The surface this binder covers belongs to a bacteriophage protein. It is mostly helical and strongly basic: arginines and lysines line it, with tyrosines, small greasy patches and a few polar loop residues between them.

Target sequence: MRTCCKCKKKKYESEFNFKHKATNLLQKACKVCTRKEVRDHYLKNHEYYLLKARQRNAAIRVENKHFIWGYLSTHPCVDCGESDPVVLEFDHVEGVKRESIAVIIRTNTINVVRKEIQKCVIRCANCHRRRTAKQYKWHKLAFVAQLDRAHRFER

The binder is a 63-residue miniprotein that lays a loop and two helices over this surface. Nothing here has been measured in a binding experiment; structures and effects alike are computed predictions.

Starting binder, the first template: SDAALFFSSDEFLRYFARKSNRRYSELARKSSKPITDEELDALDEEIADEVIDELLDEMDDNN

Backbone model:
Amino acid sequence: MRTCCKCKKKKYESEFNFKHKATNLLQKACKVCTRKEVRDHYLKNHEYYLLKARQRNAAIRVENKHFIWGYLSTHPCVDCGESDPVVLEFDHVEGVKRESIAVIIRTNTINVVRKEIQKCVIRCANCHRRRTAKQYKWHKLAFVAQLDRAHRFER
Amino acid sequence: SDAALFFSSDEFLRYFARKSNRRYSELARKSSKPITDEELDALDEEIADEVIDELLDEMDDNN
């Protein structure tokens, strides 16, 4: 039995975390009091922890955007050779599509972005649209009716 | 700070980064619309709360 320095209750030694596990040295506060202290600290410093997390996420997203621009700038359209990155897109051609590249760069680290890109080739918007139309076997009349929805295929 | 004896800000950020990766991907798969910055910011607050619970559970398990 060991007395908690915070709540002053006698508790079993199993109700204390190790301070130094190698020497079997126990913390002076029990697990219950320790959890309350950690939560009280977090609540008092909530804005600090959230700011640190959001700053890290912003840096990752900036890194991902720079990587994507660099990748498009060095990978011309596989069909026509268009090299202007402004009109180049990722076209998923292999494996199981996890998410669009536009979503992944906002929601994932660079390693995940690199893995998803391996499923893609680069096509300009015109060649990508032509491949999509061929893949779905659009009829001329149905394709004309779908032109009002062309902005959906750019997502 | 007294809580610094139990985890570092770097340890918090590692747990946050891992959990946010999973939670953002789940949100994106459930929605047909692009995720807004406001949705991500709101989710960040939930994730931070969950990371604290995860860190506390890890401390108890590593006893």

In the template's model, acidic residues on binder helix 2 face target arginines: Asp37 pairs with Arg106, Asp44 with Arg54, Asp53 with Arg39, and Asp57 and Asp60 with Arg35. Binder Phe6, Phe7 and Phe12 supply greasy contacts. Each candidate below is compared with the current template, and replaces it only if predicted to be better.

### Candidate 1: F12Y, Y24L, D57E

Problem: Do F12Y and Y24L on helix 1, with D57E on helix 2, improve binding to the target?

Solution: No, they are predicted to make it much worse, so the template stays. Tyr12 still packs on target Tyr49, as Phe12 does. Leu24 keeps Tyr24's packing on Thr107 but loses its hydrogen bond to Asn57, and Glu57 hardly reaches Arg35, which Asp57 holds in a salt bridge. Leucine has no polar group to offer Asn57, which may be part of the cost, but three mutations arrive together and their shares can't be separated.

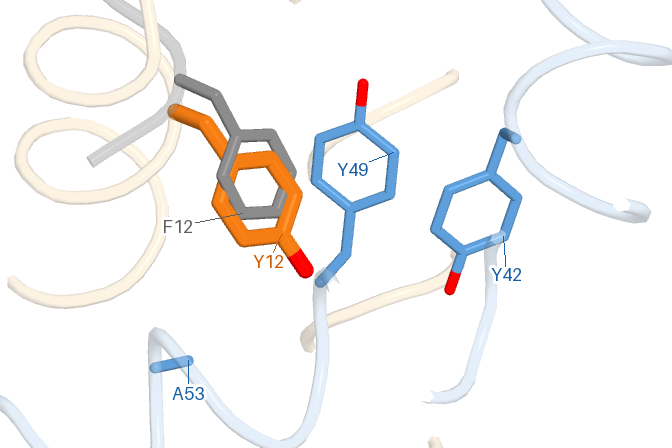
Close-up of F12Y with target residues Tyr42, Tyr49 and Ala53; the old side chain is gray, the new one orange and the target's residues blue. Each close-up shows one of several predicted models, with close polar atoms joined by dashes; some don't hold up in repeat predictions, and the text doesn't count them.

### Candidate 2: L40M, L56F, N63E

Problem: Good or bad for binding: L40M and L56F on helix 2, plus N63E at the C-terminal end?

Solution: Bad, by prediction, and the template is kept. Met40 gains packing on target Arg106. Phe56 leaves Val38 and leans on Lys31, Thr34 and Arg35 instead. Glu63 only grazes Lys21, whereas Asn63 packs on Asn17 and Phe18 and its side chain hydrogen-bonds to the backbone of Phe18. Binder Asp60 also loses its salt bridge with Arg35, while Asp53 gains one there. Phenylalanine is bulkier than leucine, so it may not fit the same spot beside Val38.

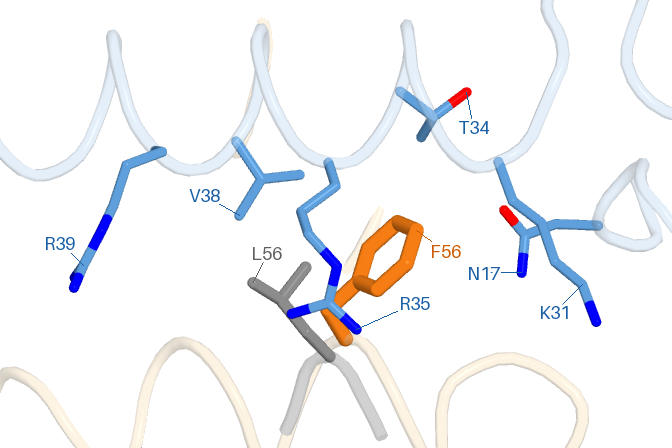
Close-up of L56F with target residues Asn17, Lys31, Thr34, Arg35, Val38 and Arg39.

### Candidate 3: F12L, D60Y

Problem: Explain how F12L on helix 1 and D60Y near the end of helix 2 change binding to the target.

Solution: They erode it badly, the model predicts; the template is unchanged. In the template, Phe12 packs on target Tyr49 and Asp60 forms a salt bridge with Arg35. The candidate's own placement is too uncertain to read new contacts from. Tyrosine carries no negative charge to pair with Arg35, a plausible part of the loss, though the two mutations are not tested apart.

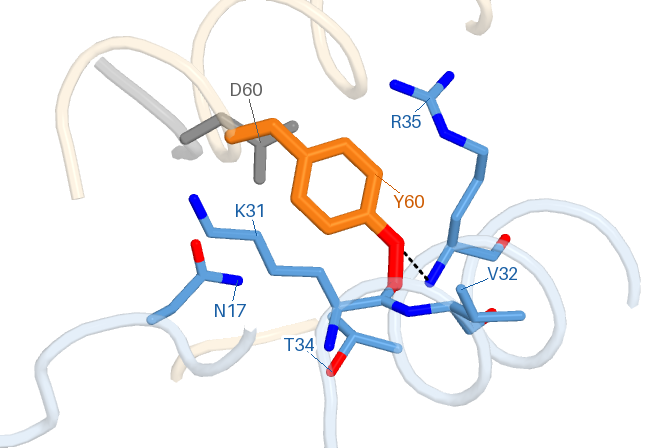
Close-up of D60Y with target residues Asn17, Lys31, Val32, Thr34 and Arg35.

### Candidate 4: F12N, D49P

Problem: Is the pair F12N, on helix 1, and D49P, in the middle of helix 2, an upgrade?

Solution: No, a steep downgrade in the predictions, and the template holds. Asn12 has no lasting contact with the target, so the packing on Tyr49 is gone. Pro49 just brushes Arg39, while Asp49 hydrogen-bonds to Tyr42 through both backbone and side chain. The whole binder shifts: Phe7 now packs on His41 and Tyr42, and Ser1 loses its hydrogen bond to His41. Proline sits poorly inside a helix, which probably contributes.

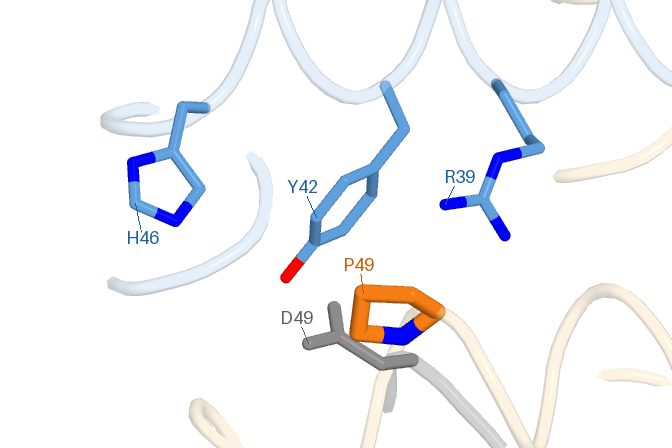
Close-up of D49P with target residues Arg39, Tyr42 and His46.

### Candidate 5: D60H, N63W

Problem: Are D60H and N63W, both at the C-terminal end, harmful or helpful?

Solution: Harmful, apparently: binding is predicted to be worse, and the template stays in place. His60 makes only slight contact with target Asn17, Lys31 and Arg35, replacing Asp60's salt bridge with Arg35. Trp63, for all its size, merely skims Asn17, Phe18 and Lys19, and Asn63's hydrogen bond to the Phe18 backbone is lost. Histidine is mostly neutral, so it likely makes a weak substitute for aspartate opposite an arginine.

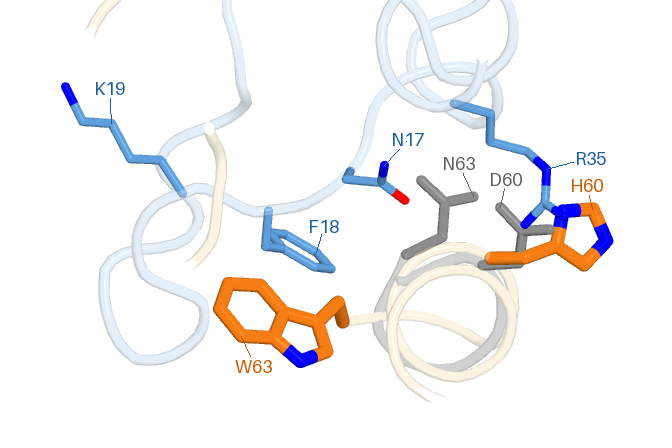
Close-up of N63W and D60H, the old binder laid onto the new pose, with target residues Asn17, Phe18, Lys19 and Arg35.

### Candidate 6: F6L, S9E, L40H

Problem: True or false: F6L in the first loop, S9E at the start of helix 1 and L40H on helix 2 would cost the binder some of its binding to the target.

Solution: True, binding is predicted to be lost, and the template remains. Glu9 looks attractive alone: it gains a salt bridge with target Lys52 and a hydrogen bond to Tyr48. But Leu6 gives up Phe6's packing on Thr34 and Val38, His40 touches the target as lightly as Leu40, and binder Tyr24 loses its hydrogen bond to Asn57. Leucine is smaller than phenylalanine and lacks its ring, which may explain the poorer cover at position 6.

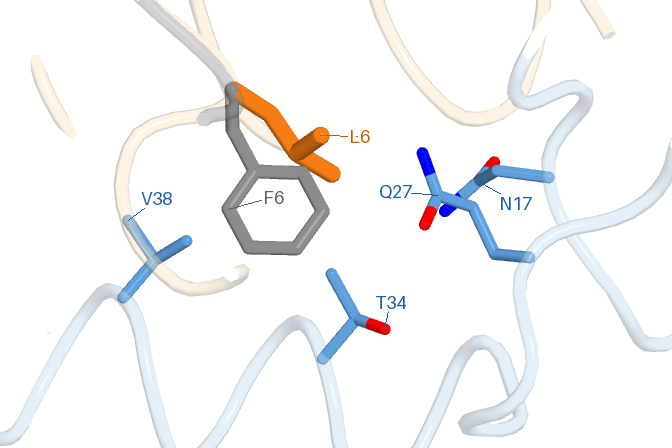
Close-up of F6L with target residues Asn17, Gln27, Thr34 and Val38.

### Candidate 7: A17G, S20A

Problem: Do A17G and S20A, both on helix 1, improve binding to the target?

Solution: Yes, by prediction, and this candidate becomes the new template. The contacts do not explain why. Gly17 touches target Arg56 as faintly as Ala17 did, and Ala20 loses even the slight touch that Ser20 had on Asn57. Which of the two mutations matters is also open.

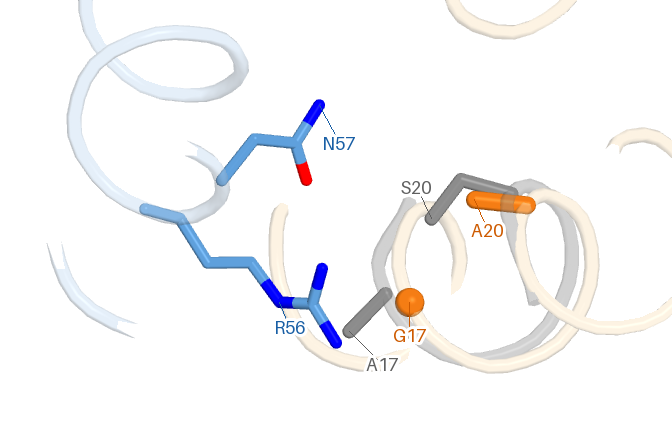
Close-up of A17G and S20A with target residues Arg56 and Asn57.

### Candidate 8: D2A, F6Y, D53E

Problem: Good or bad for binding: D2A and F6Y in the first loop, with D53E on helix 2?

Solution: Neither good nor bad; binding is predicted to be about the same, so the template is not replaced. In the new template, Asp2 forms a salt bridge with target Lys6 but also sits near Glu37, a like charge. Ala2 drops both and packs on His41. Tyr6 keeps Phe6's packing on Thr34 and Val38 but not on Gln27. Glu53 holds the salt bridge with Arg39 and adds one with Arg35. At position 2, an attraction and a repulsion vanish together, which may roughly cancel.

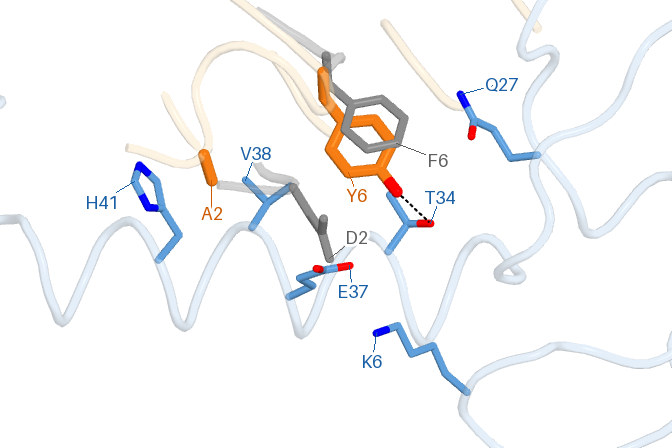
Close-up of F6Y and D2A with target residues Lys6, Gln27, Thr34, Glu37, Val38 and His41.

### Candidate 9: D2Q, D57N

Problem: Explain how D2Q in the first loop and D57N on helix 2 change binding to the target.

Solution: They leave it as is, in the model's estimate, and the template carries on. Gln2 still packs on target Glu37 but loses the salt bridge with Lys6. Asn57 hydrogen-bonds to Arg35, where the current template's Asp57 has no lasting contact. Binder Asp41 loses its salt bridge with Arg54. The new polar contact at 57 may offset some of these losses.

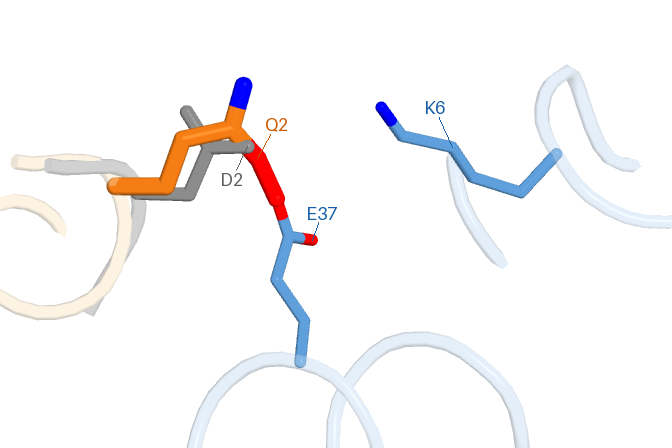
Close-up of D2Q with target residues Lys6 and Glu37.

### Candidate 10: F6T, D44L, I52L

Problem: Is the set F6T, in the first loop, with D44L and I52L, on helix 2, an upgrade?

Solution: No, a large downgrade is predicted, and the template stands. Thr6 has no stable contact, so the packing on target Gln27, Thr34 and Val38 disappears. Leu44 packs on Ala53 and Arg54 but loses Asp44's salt bridge with Arg54 and hydrogen bond to Asn57. Leu52 keeps Tyr42 and adds Arg39. Elsewhere, binder Phe7 comes off Tyr49. A neutral leucine cannot pair with Arg54's charge, one likely source of the loss among three mutations.

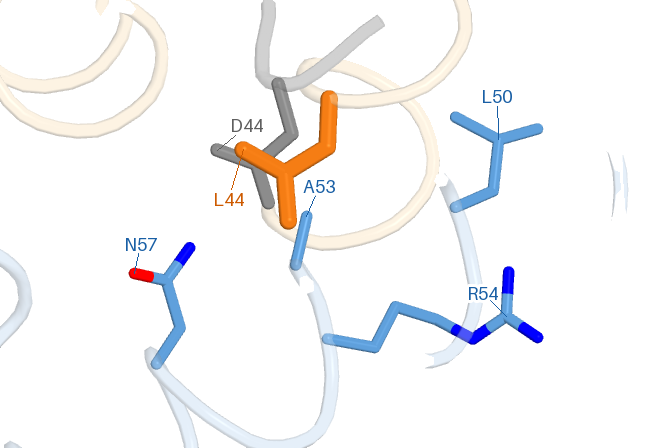
Close-up of D44L with target residues Leu50, Ala53, Arg54 and Asn57.

### Candidate 11: A28E, L56S

Problem: Are A28E, late in helix 1, and L56S, on helix 2, harmful or helpful?

Solution: Harmful, apparently, with worse binding predicted; the template is retained. Glu28 packs on target Val103, which Ala28 only grazed. Ser56 still packs on Arg35 and Val38, like Leu56. The losses are elsewhere: Asp49's backbone hydrogen bond to Tyr42, and Asn63's hydrogen bond to and packing on Asn17. Serine is smaller and more polar than leucine, so it probably suits the greasy Val38 less well.

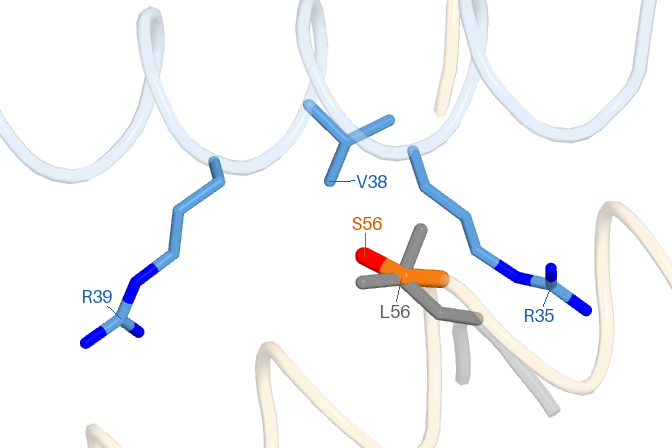
Close-up of L56S with target residues Arg35, Val38 and Arg39.

### Candidate 12: F12L, L56E, D57W

Problem: True or false: F12L on helix 1, with L56E and D57W on helix 2, would cost the binder some of its binding to the target.

Solution: True, and the predicted loss is large; the template is untouched. In the template, Phe12 packs on target Tyr49 and Leu56 on Arg35 and Val38, while Asp57 has no steady partner. The model cannot place this candidate reliably, so there are no new contacts to explain the result. F12L has now appeared in two candidates without a dependable pose, but never alone, so the blame stays shared.

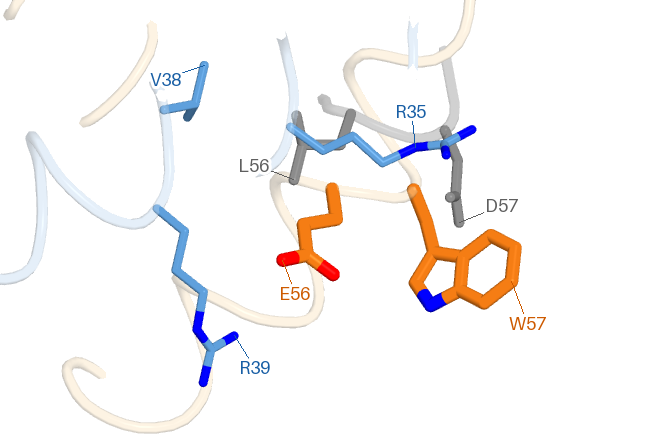
Close-up of L56E and D57W with target residues Arg35, Val38 and Arg39.

### Candidate 13: A3V, D44F

Problem: Do A3V in the first loop and D44F on helix 2 improve binding to the target?

Solution: No, binding is predicted to get worse, and the template persists. Val3 slips from target Val38 and His41 to a light touch on Glu37. Phe44 packs on Asn57 but loses Asp44's salt bridge with Arg54 and hydrogen bond to Asn57. Binder Asp41 loses its backbone hydrogen bond to Arg54 too, while Asn21 gains a hydrogen bond to Asn108. As with leucine, an uncharged phenylalanine cannot answer Arg54, which likely hurts.

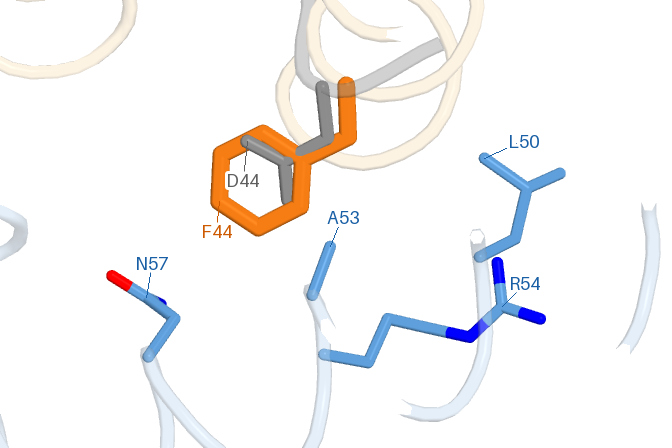
Close-up of D44F with target residues Leu50, Ala53, Arg54 and Asn57.

### Candidate 14: G17P, N21A, I35V

Problem: Good or bad for binding: G17P and N21A on helix 1, with I35V in the loop between the helices?

Solution: Bad, the predictions say, so the template does not change. Pro17 gains packing on target Ile60 and Ala21 on Asn108, and Val35 keeps the backbone hydrogen bond to Arg106. Yet binder Leu13 comes off Ala53, and Asp41 loses its packing on and salt bridge with Arg54. The mutated positions themselves lose little, so the cause may be indirect: proline in mid-helix could disturb helix 1.

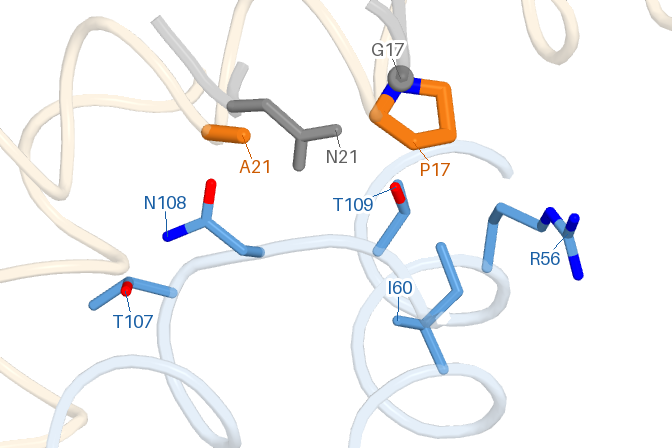
Close-up of N21A and G17P with target residues Arg56, Ile60, Thr107, Asn108 and Thr109.

### Candidate 15: D41I, L56I

Problem: Explain how D41I and L56I, both on helix 2, change binding to the target.

Solution: They leave it as is, or nearly so, by prediction; the template keeps its place. Ile41 retains the backbone hydrogen bond to target Arg54 but loses Asp41's packing and salt bridge there. Ile56 packs on Arg35 and Val38, as Leu56 does, and adds Arg39. Isoleucine matches leucine in size and greasiness, which fits the easy exchange at 56.

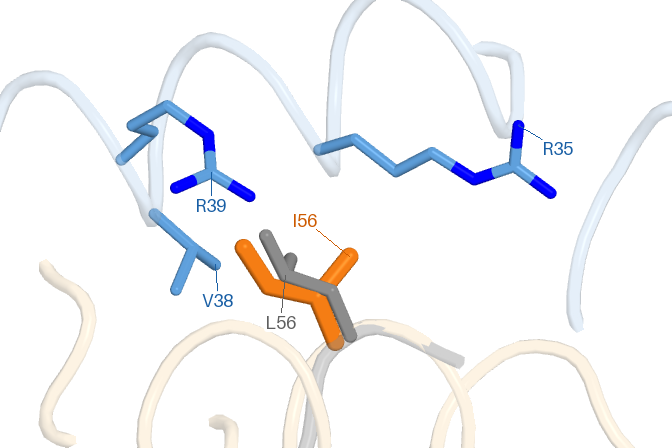
Close-up of L56I with target residues Arg35, Val38 and Arg39.

### Candidate 16: F6D, E45R

Problem: Is the pair F6D, in the first loop, and E45R, on helix 2, an upgrade?

Solution: No, a downgrade is predicted, and the template survives. Asp6 keeps no firm contact, abandoning target Gln27, Thr34 and Val38. Arg45 still packs on His46 and Leu50 and gains a salt bridge with Glu47, but comes close to Arg54, a like charge. A small charged side chain is a poor match for greasy Val38, which probably counts against Asp6.

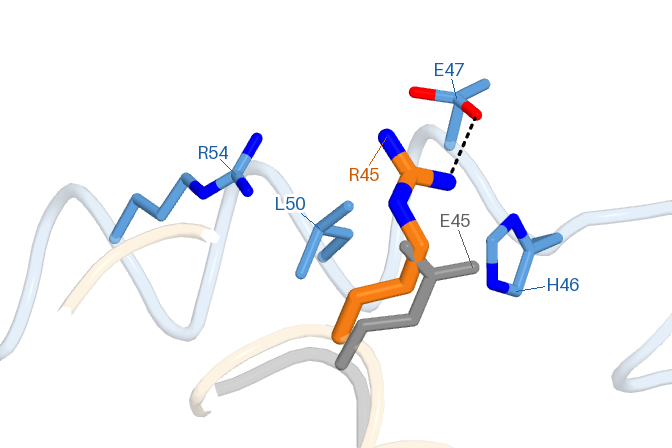
Close-up of E45R with target residues His46, Glu47, Leu50 and Arg54.

### Candidate 17: Y24S, D60Q, N63H

Problem: Are Y24S on helix 1, D60Q on helix 2 and N63H at the C-terminal end harmful or helpful?

Solution: Harmful, apparently; binding is predicted to be worse, and the template is still the one to beat. Ser24 keeps the packing on target Thr107 but not the hydrogen bond to Asn57. Gln60 packs on Lys31 and Arg35 without Asp60's salt bridge to Arg35. His63 only skims Lys21, giving up Asn63's hydrogen bonds to Asn17 and to the backbones of Phe16 and Phe18. Glutamine is neutral, so the lost charge pairing at 60 may matter.

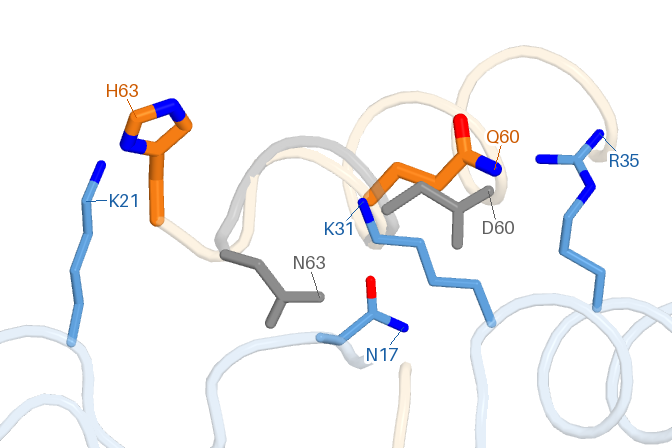
Close-up of N63H and D60Q, the old binder laid onto the new pose, with target residues Asn17, Lys21, Lys31 and Arg35.

### Candidate 18: F6Y, F7L, S25P

Problem: True or false: F6Y and F7L in the first loop, with S25P on helix 1, would cost the binder some of its binding to the target.

Solution: False; it is predicted to gain binding, and this candidate becomes the template. Tyr6 keeps packing on target Thr34 and Val38 and now hydrogen-bonds to Gln27. Leu7 holds Val38 and Tyr49 just as Phe7 did. Pro25 packs on Thr107, where Ser25 only grazed Arg98 and Asn108. Binder Asn21 gains a hydrogen bond to Arg56, though Asp41 loses its salt bridge with Arg54. Tyrosine keeps the aromatic ring and adds a polar group, which may help, but the credit is shared among three mutations.

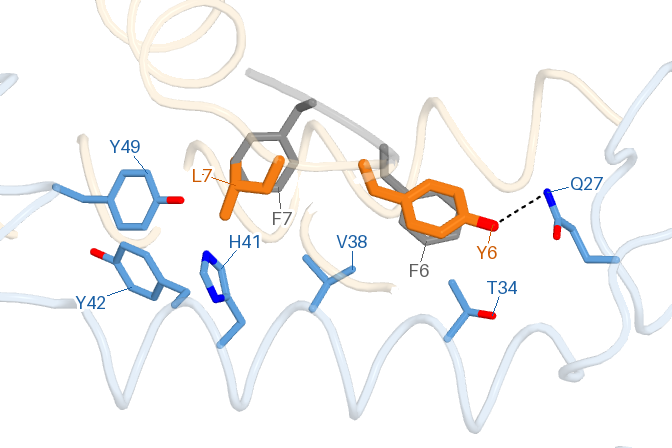
Close-up of F6Y and F7L with target residues Gln27, Thr34, Val38, His41, Tyr42 and Tyr49.

### What this target wants from a binder

The last candidate is the best overall, combining A17G and S20A with F6Y, F7L and S25P. It is predicted to bind far better than the starting binder.

Final binder: SDAALYLSSDEFLRYFGRKANRRYPELARKSSKPITDEELDALDEEIADEVIDELLDEMDDNN

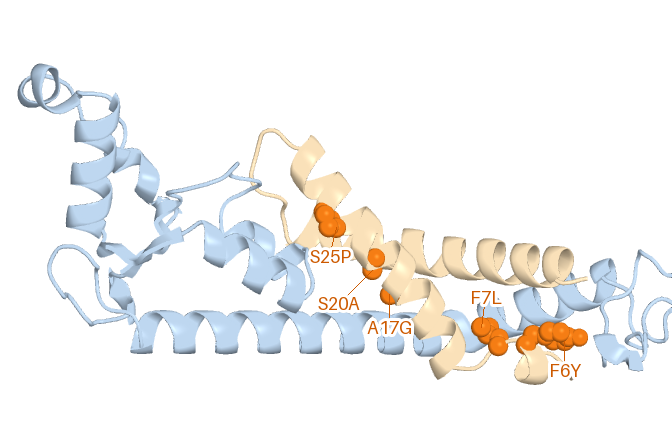
The whole final complex, with the target pale blue, the binder pale orange, and the side chains that differ from the start shown as orange spheres.

The predictions favor a negatively charged helix 2 against the target's arginines. Aspartate at 44, facing Arg54, and at 60, facing Arg35, looks worth keeping: every neutral or greasy replacement sits in a candidate that fares worse. Charge is not sacred everywhere, since changes at 2, 41 and 57 appear in candidates that hold level, although D57E and D57W belong to much weaker ones.

In the first loop, position 6 favors an aromatic ring over Thr34 and Val38. Tyrosine is tolerated or better, while leucine, threonine and aspartate all come with losses. Position 7 accepts leucine against Val38 and Tyr49. Phenylalanine at 12 is best left alone, as tyrosine, leucine and asparagine each accompany a large loss. Position 56 favors a mid-sized greasy side chain, leucine or isoleucine, beside Val38.

Polar anchors deserve care too: Tyr24 near Asn57, Asp49 near Tyr42, and Asn63 near Phe18. Proline depends on its place: it accompanies losses at 17 and 49 but a gain at 25. Most of these mutations were tested in company, so each lesson is a lean, not a proof. A new contact, even a salt bridge like Glu9's with Lys52, does not guarantee a better predicted binder.